Biochemist: The target is a bacterial SUF system NifU family Fe-S cluster assembly protein: MDKLQGGSFGGVDDLYREVILDHFKSPHNKGKLKNANTHSEGVNPLCGDQISVMLLIENDSIKEVKFEGHGCAISQSAASMMTDVIKGRLIKDVKELSATFKKIFGIEDPEYTTTAPLDEIGDAVALEGVRKYPVRIKCALLSWNTLLESIKNHEKKEGSL

The starting nanobody, numbered sequentially like the target, is: QVQLVESGGGSVQAGGSLRLSCAASGSTSSIFAYGWFRQAPGKEREGVAALYRDNGGTYYANSVKGRFTVSLDNAKNTVYLQMNSLKPEDTALYYCAATDDIFALPYDPEDYDYWGQGTQVTVSA

This is the structural model for those sequences.
């Protein structure tokens, strides 16, 4: 933890800030997904954030992902980063990645194990500095929680069939 | 630098409406968010509403949600606060504020760098 204690990433913190800004200003995979077979919407009223996640899930894999939304830079950049991480992955692996992402904020996921290595969350590691600001952690988690809800919606439909 | 000038304050009876305006000038293209704040006598300045300039997202305090609407006219660089169903508890000096900090919390006055002079809103019973 000494390596991660507040503000200790001087020049590295500036680089992470640039990564966040790039994802906010030029988001990846933002838009509508016309062939989506599951979706969900999440809100964070503390920052006025709204995110919609649309997925095409086939053979237990996320084949395509898009998001839409508005709000603070943390929520929008986190959504952009998330879509890069999850595209093409098995749902099982995505659930483990979500637990790994939560763990950078000191949050243990009650449902999913943290077996995925940290280097598999890609640019999302740039959000680690948010852990110092508990209110902003909710902004960072919004996209991942919305993703998990869209996966649960899909699993409910499969279970009904 | 950014200058902010509020207008539209005044006196109104409970249940009434007012629209506040905030004209922004200067380096407005750098602004990430506009905020409306208020301060009643003897109370701390509190965030009321905010708008993210680039994506149109909004924030509202629970006490005003559903009654107040924040909006932006980009062509005029003017932010509005439409206040409906006003209550005596809404009586305060209202401030317009702006920040270029993408990490700013919408309700935290310490995260805003530019401030207007304030406009008084008085709501009588």
């Amino acid at each position: 933890m000494d390596k991660l204690q507040g503000g200790s990433f001087g020049g590295v913190d500036d680089l992470y800030r640039e990564v966040i800004l790039d994802h906010f200003k030029s988001p990846h995979n933002k838009g509508k997904l016309k062939n989506a077979n599951t979706h969900s919407e999440g809100v964070n009223p503390l920052c006025g954030d709204q995110i919609s996640v649309m997925l095409l899930i086939e053979n237990d894999s996320i084949k395509e992902v898009k998001f839409e939304g508005h709000g603070c830079a943390i929520s929008q950049s986190a959504a952009s980063m998330m879509t890069d991480v999850i595209k093409g992955r098995l749902i099982k692996d995505v659930k483990e990645l979500s637990a790994t992402f939560k763990k950078i904020f000191g949050i243990e996921d009650p449902e999913y194990t943290t077996t995925a290595p940290l280097d598999e969350i890609g640019d999302a590691v740039a959000l680690e500095g948010v852990r110092k600001y508990p209110v902003r952690i909710k902004c960072a988690l919004l996209s991942w929680n919305t993703l998990l809800e869209s996966i649960k919606n899909h699993e409910k439909k499969e279970g009904s069939l | 630098q950014v200058q902010l000038v509020e207008s539209g304050g005044g006196s109104v009876q409970a249940g009434g409406s007012l629209r506040l305006s905030c004209a922004a000038s200067g380096s407005t293209s750098s602004i990430f968010a506009y905020g409306w704040f208020r301060q009643a006598p003897g109370k701390e300045r509190e965030g009321v509403a905010a708008l993210y300039r680039d994506n149109g997202g909004t924030y509202y305090a629970n006490s005003v949600k559903g009654r107040f609407t924040v909006s932006l006219d980009n062509a005029k660089n003017t932010v509005y606060l439409q206040m409906n169903s006003l209550k005596p508890e809404d009586t305060a000096l209202y401030y317009c504020a702006a920040t270029d900090d993408i990490f700013a919390l919408p309700y935290d006055p310490e995260d805003y760098d530019y401030w207007g002079q304030g406009t008084q809103v008085t709501v009588s019973a």

Structural biologist: All structures and effects here are a model's predictions, plausible but unverified by experiment.

Biochemist: What do Y59Q and F103T do? In the nanobody's CDR2, Y59 rests on target L46 and C47. In CDR3, F103 contacts target R17, I20 and I74, and its backbone hydrogen-bonds to R136.

Structural biologist: This candidate is a better predicted binder and becomes the parent sequence. The pose shifts, and Q59 hydrogen-bonds to the backbone of target C47 and C72. T103 meets target I74 and V130, keeping the backbone bond to R136 and adding a side-chain bond. These polar contacts probably help, though neither mutation can be credited alone.

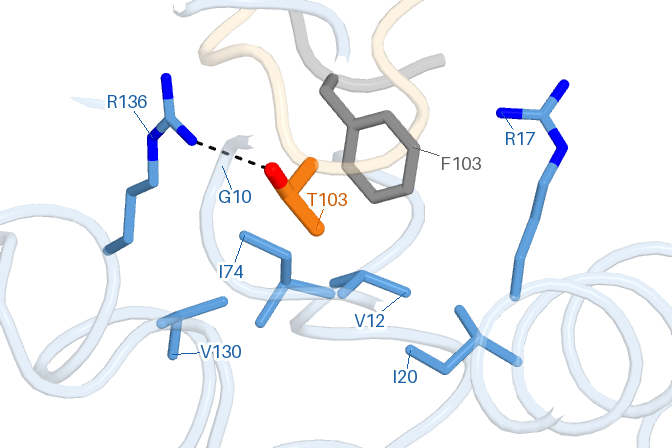
F103T near target R17, I20, I74, V130 and R136, with the old side chain gray, the new one orange and target residues blue. Only one of the repeated predictions is pictured each time, with dashes for its possible hydrogen bonds; only those that persist from model to model count as bonds in the text.

Biochemist: What about Y52V with I102V? Y52 in CDR2 lies against target F24, and I102 in CDR3 against R17, I20 and L21.

Structural biologist: The pair is predicted to be very harmful. Both valines keep those partners, but binder Q59 loses target G71, and binder P106 loses C47 and C72. Smaller side chains may seat the loops less snugly.

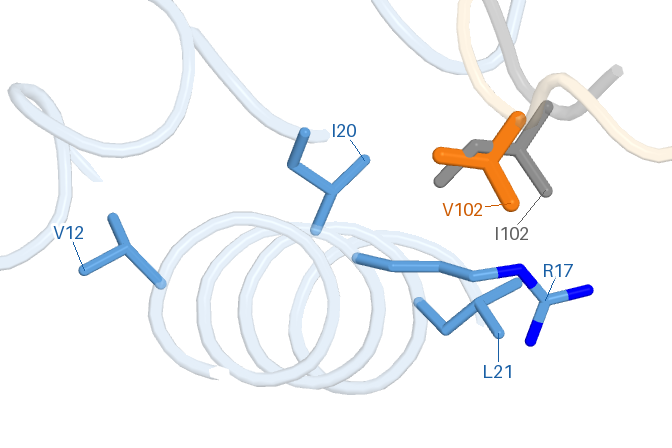
I102V beside target R17, I20 and L21.

Biochemist: And L105A with Y107W, in CDR3? Both original residues touch target C47, and L105 also reaches V135 and R136.

Structural biologist: I expect a much weaker binder. W107 retains C47, but A105 only grazes the target. Binder D101 loses its salt bridge to target R136, and T103 loses I74 and V130. Leucine's bulk may brace the loop, although tryptophan could share the blame.

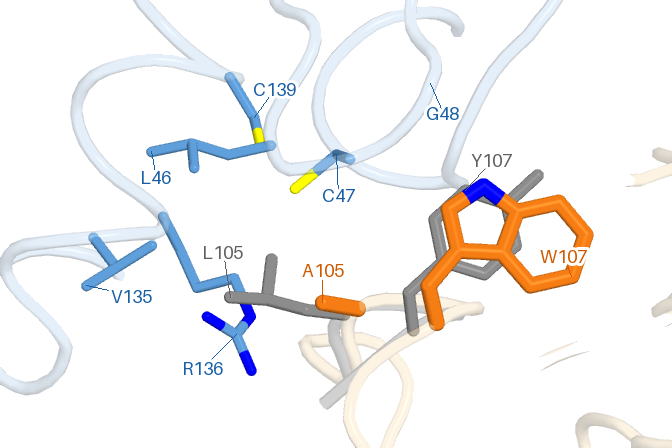
L105A and Y107W around target C47, V135 and R136.

Biochemist: Suppose that same leucine grows, in L105F, alongside D113E? D113 in CDR3 has no lasting contact with the target.

Structural biologist: That is a far poorer predicted binder. F105 keeps leucine's partners and adds target C139, while E113 brushes K3. However, binder T103 loses target V130, and P106 loses C47 and C72, so the ring may displace its neighbors.

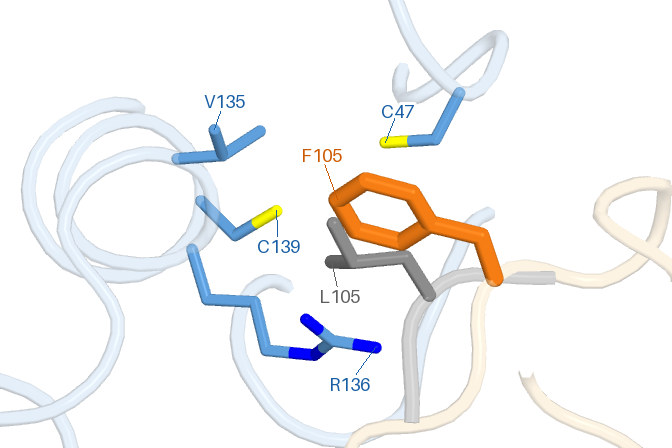
L105F among target C47, V135, R136 and C139.

Biochemist: How does D101W fare alone? The aspartate forms a salt bridge with target R136.

Structural biologist: It is predicted to be severely harmful, and the nanobody has no reliable placement. Tryptophan removes the negative charge and adds bulk, suggesting that a compact partner for the arginine matters.

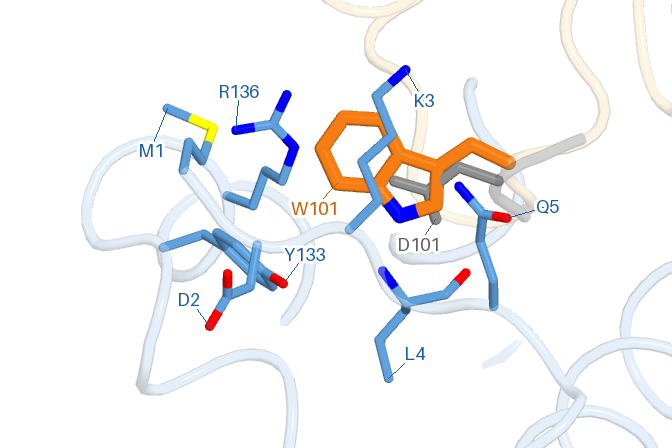
D101W with target Y133, R136 and the N-terminal residues M1 to Q5.

Biochemist: Take Y52M, D101L, I102D and Y107F together. In the parent sequence, Y52 touches target F24, D101 pairs with R136, I102 meets R17, I20 and L21, and Y107 touches C47.

Structural biologist: Predicted binding is far weaker, with no trustworthy arrangement of the complex. Losing the salt bridge and putting a charge beside the target's hydrophobic I20 and L21 are both plausible causes, but they cannot be separated.

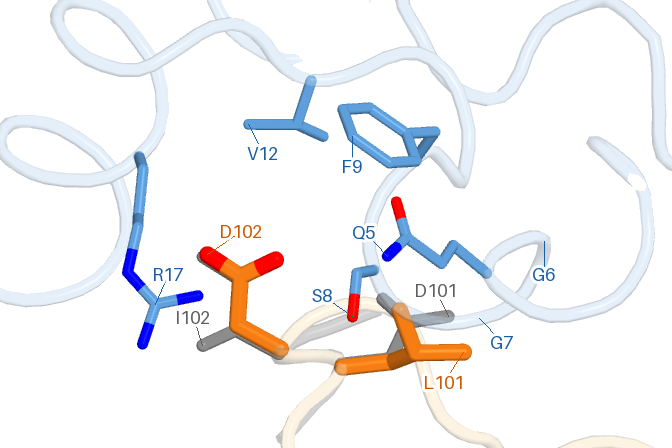
I102D and D101L laid onto the parent sequence's pose, near target F9, V12 and R17.

Biochemist: What if Y107D is the only mutation, replacing the ring against target C47?

Structural biologist: The candidate is expected to be a much weaker binder, and its position is uncertain. A short, charged side chain presumably cannot cover the cysteine as an aromatic ring does.

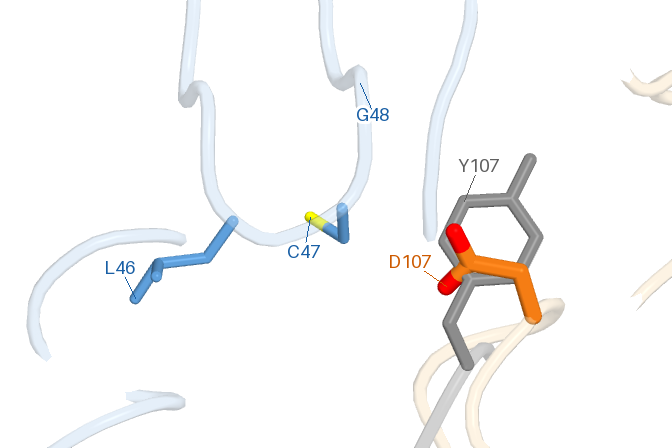
Y107D beside target L46, C47 and G48.

Biochemist: How about Q59G with L105F? Q59 bonds to the backbone of target C47 and C72, while L105 sits against C47, V135 and R136.

Structural biologist: This is a considerably poorer predicted binder, without a dependable pose. Glycine cannot make glutamine's side-chain hydrogen bonds, and phenylalanine may crowd the site.

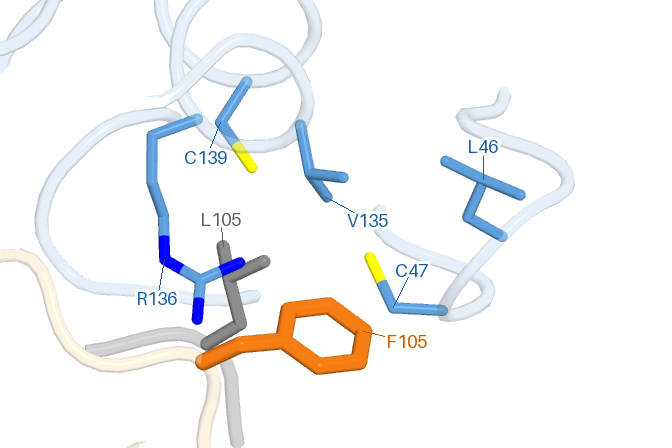
L105F near target C47, V135, R136 and C139.

Biochemist: Then F32I with D111E? F32 in CDR1 contacts target L21, F24 and A73, and D111 in CDR3 forms a salt bridge to R136.

Structural biologist: Together they are predicted to be very harmful, leaving the binding geometry unresolved. Each preserves its general chemistry, so the trouble may be shape or reach at either position.

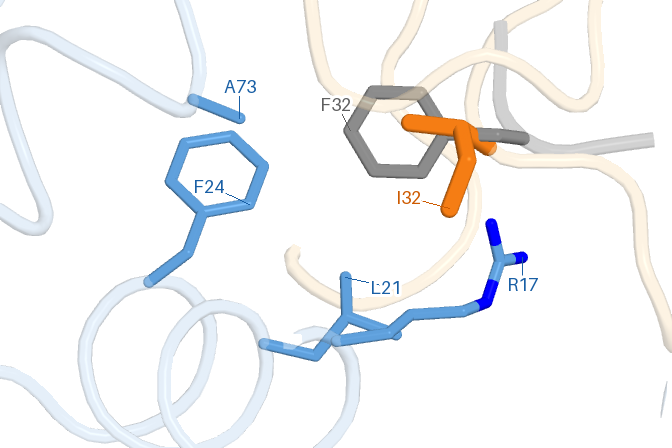
F32I near target R17, L21, F24 and A73.

Biochemist: And F32E with Q59R? These replace the ring against target L21, F24 and A73, and the amide bonded to the backbone of C47 and C72.

Structural biologist: I expect far weaker binding, and no convincing complex emerges. Glutamate would face a hydrophobic patch, and arginine may be too long to reproduce glutamine's bonds.

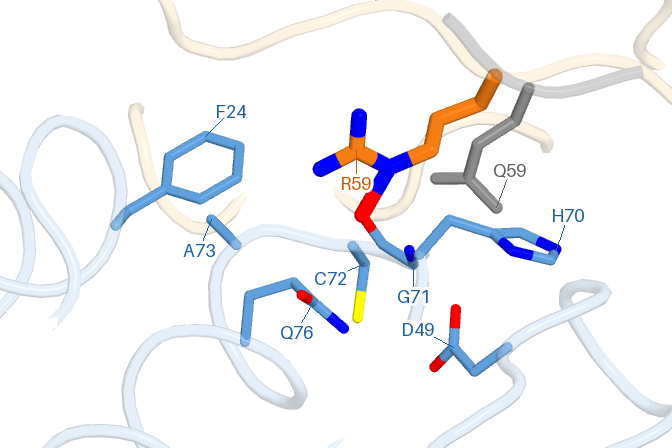
Q59R near target D49, G71, C72 and A73.

Biochemist: What does D54A do? This CDR2 aspartate leans against target K25.

Structural biologist: It is predicted to be helpful and joins the parent sequence. A54 only skims target L21, F24 and K25, so the contacts offer no clear explanation. Perhaps an uncharged residue sits more comfortably at this hydrophobic edge.

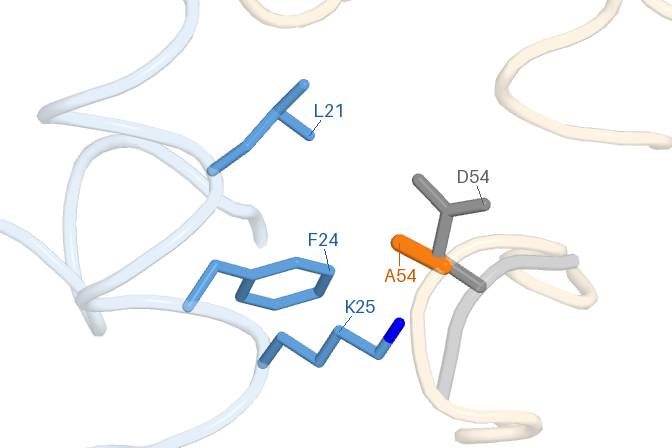
D54A beside target L21, F24 and K25.

Biochemist: Consider D101E with L105I. D101 pairs with target R136, and L105 touches C47, V135 and R136.

Structural biologist: The result is a much poorer predicted binder. E101 keeps its charge but no longer holds the target, and I105 loses V135. Side-chain length and branching seem to matter here, though their effects are entangled.

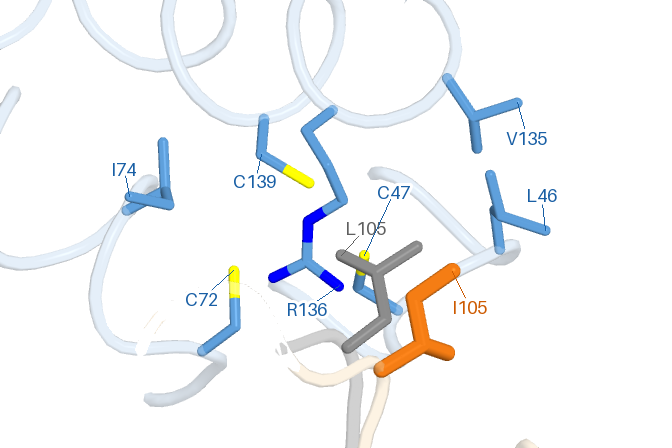
L105I among target C47, V135, R136 and C139.

Biochemist: What about G57N in CDR2 and D108I in CDR3? Neither original residue consistently touches the target.

Structural biologist: This candidate is expected to be a stronger binder, and both mutations carry forward. N57 just grazes target F24, and I108 makes no persistent contact, so the interface does little to explain the gain.

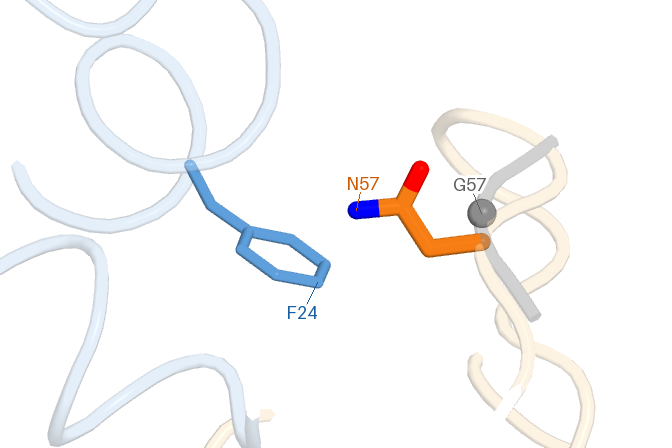
G57N near target F24.

Biochemist: How do F32V, Y52W, R53T and D113E fare together? F32 contacts target L21, F24 and A73, and Y52 contacts F24. R53 in CDR2 and D113 have no regular target partners.

Structural biologist: They give a better predicted binder, the new parent sequence. W52 spans target F24, C72 and A73, while V32 merely brushes R17, and T53 and E113 stay unengaged. Binder S30 gains a backbone hydrogen bond to target R17, I102 gains A73, and P106 gains C72. Tryptophan may take over space that phenylalanine vacates, but no mutation is isolated.

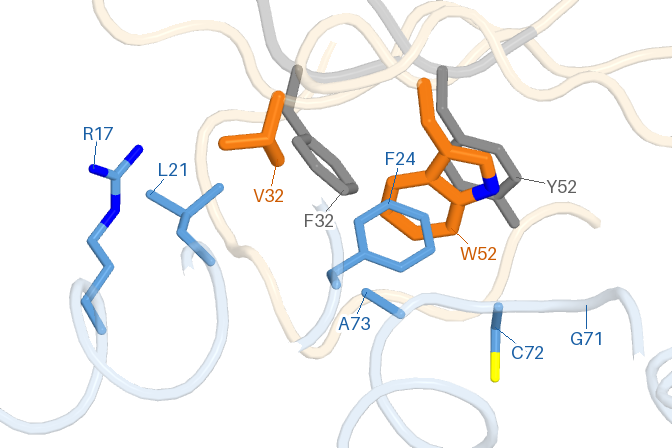
Y52W and F32V around target R17, L21, F24, C72 and A73.

Biochemist: And N57R with L105F? N57 lightly touches target F24, and L105 now contacts C47, V135, R136 and C139.

Structural biologist: That combination is predicted to be highly harmful, with no credible placement. Arginine may contribute, but every candidate containing L105F does badly, which suggests a poor fit for the ring.

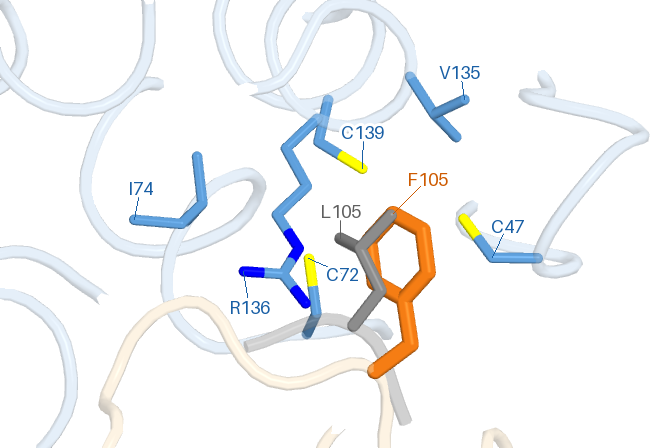
L105F among target C47, V135, R136 and C139.

Biochemist: Which sequence is best overall?

Structural biologist: The one carrying F32V, Y52W, R53T, D54A, G57N, Y59Q, F103T, D108I and D113E. It is a far better predicted binder than the start, with a confidently modelled interface: QVQLVESGGGSVQAGGSLRLSCAASGSTSSIVAYGWFRQAPGKEREGVAALWTANGNTQYANSVKGRFTVSLDNAKNTVYLQMNSLKPEDTALYYCAATDDITALPYIPEDYEYWGQGTQVTVSA

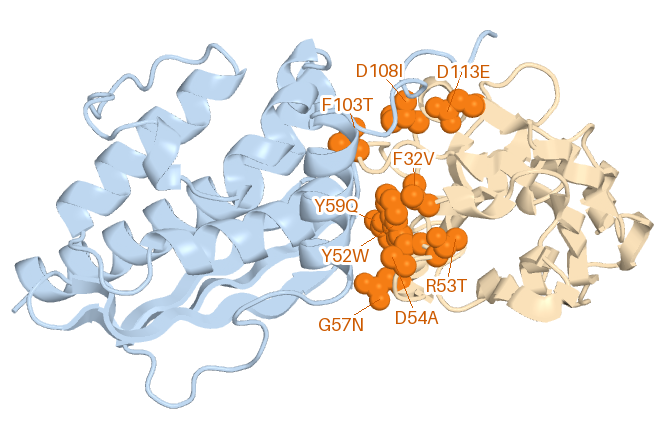
The final complex, with the target pale blue, the nanobody pale orange and side chains that differ from the start shown as orange spheres.

Biochemist: So what does this target want from a binder?

Structural biologist: The predictions favor surrounding target R136 with the binder's aspartates at 101 and 111 and a small hydrogen-bonding threonine at 103. They favor glutamine at binder position 59 for the backbone of target C47 and C72, and backbone hydrogen bonds from binder S30 and D100 to target R17.

Elsewhere they favor well-fitted hydrophobic side chains. Binder I102 covers target I20, L21 and A73, L105 fits against C47, V135 and C139, and Y107 covers C47. A large aromatic at binder position 52, accompanied by valine at 32, suits target F24, C72 and A73.

They argue against replacing D101, resizing or rebranching L105, and introducing charges at binder positions 32, 102 or 107. Even lengthening the salt-bridging aspartates to glutamate looks risky. Only D54A, D101W and Y107D appear alone, so the other preferences are inferences from combined mutations or modelled contacts.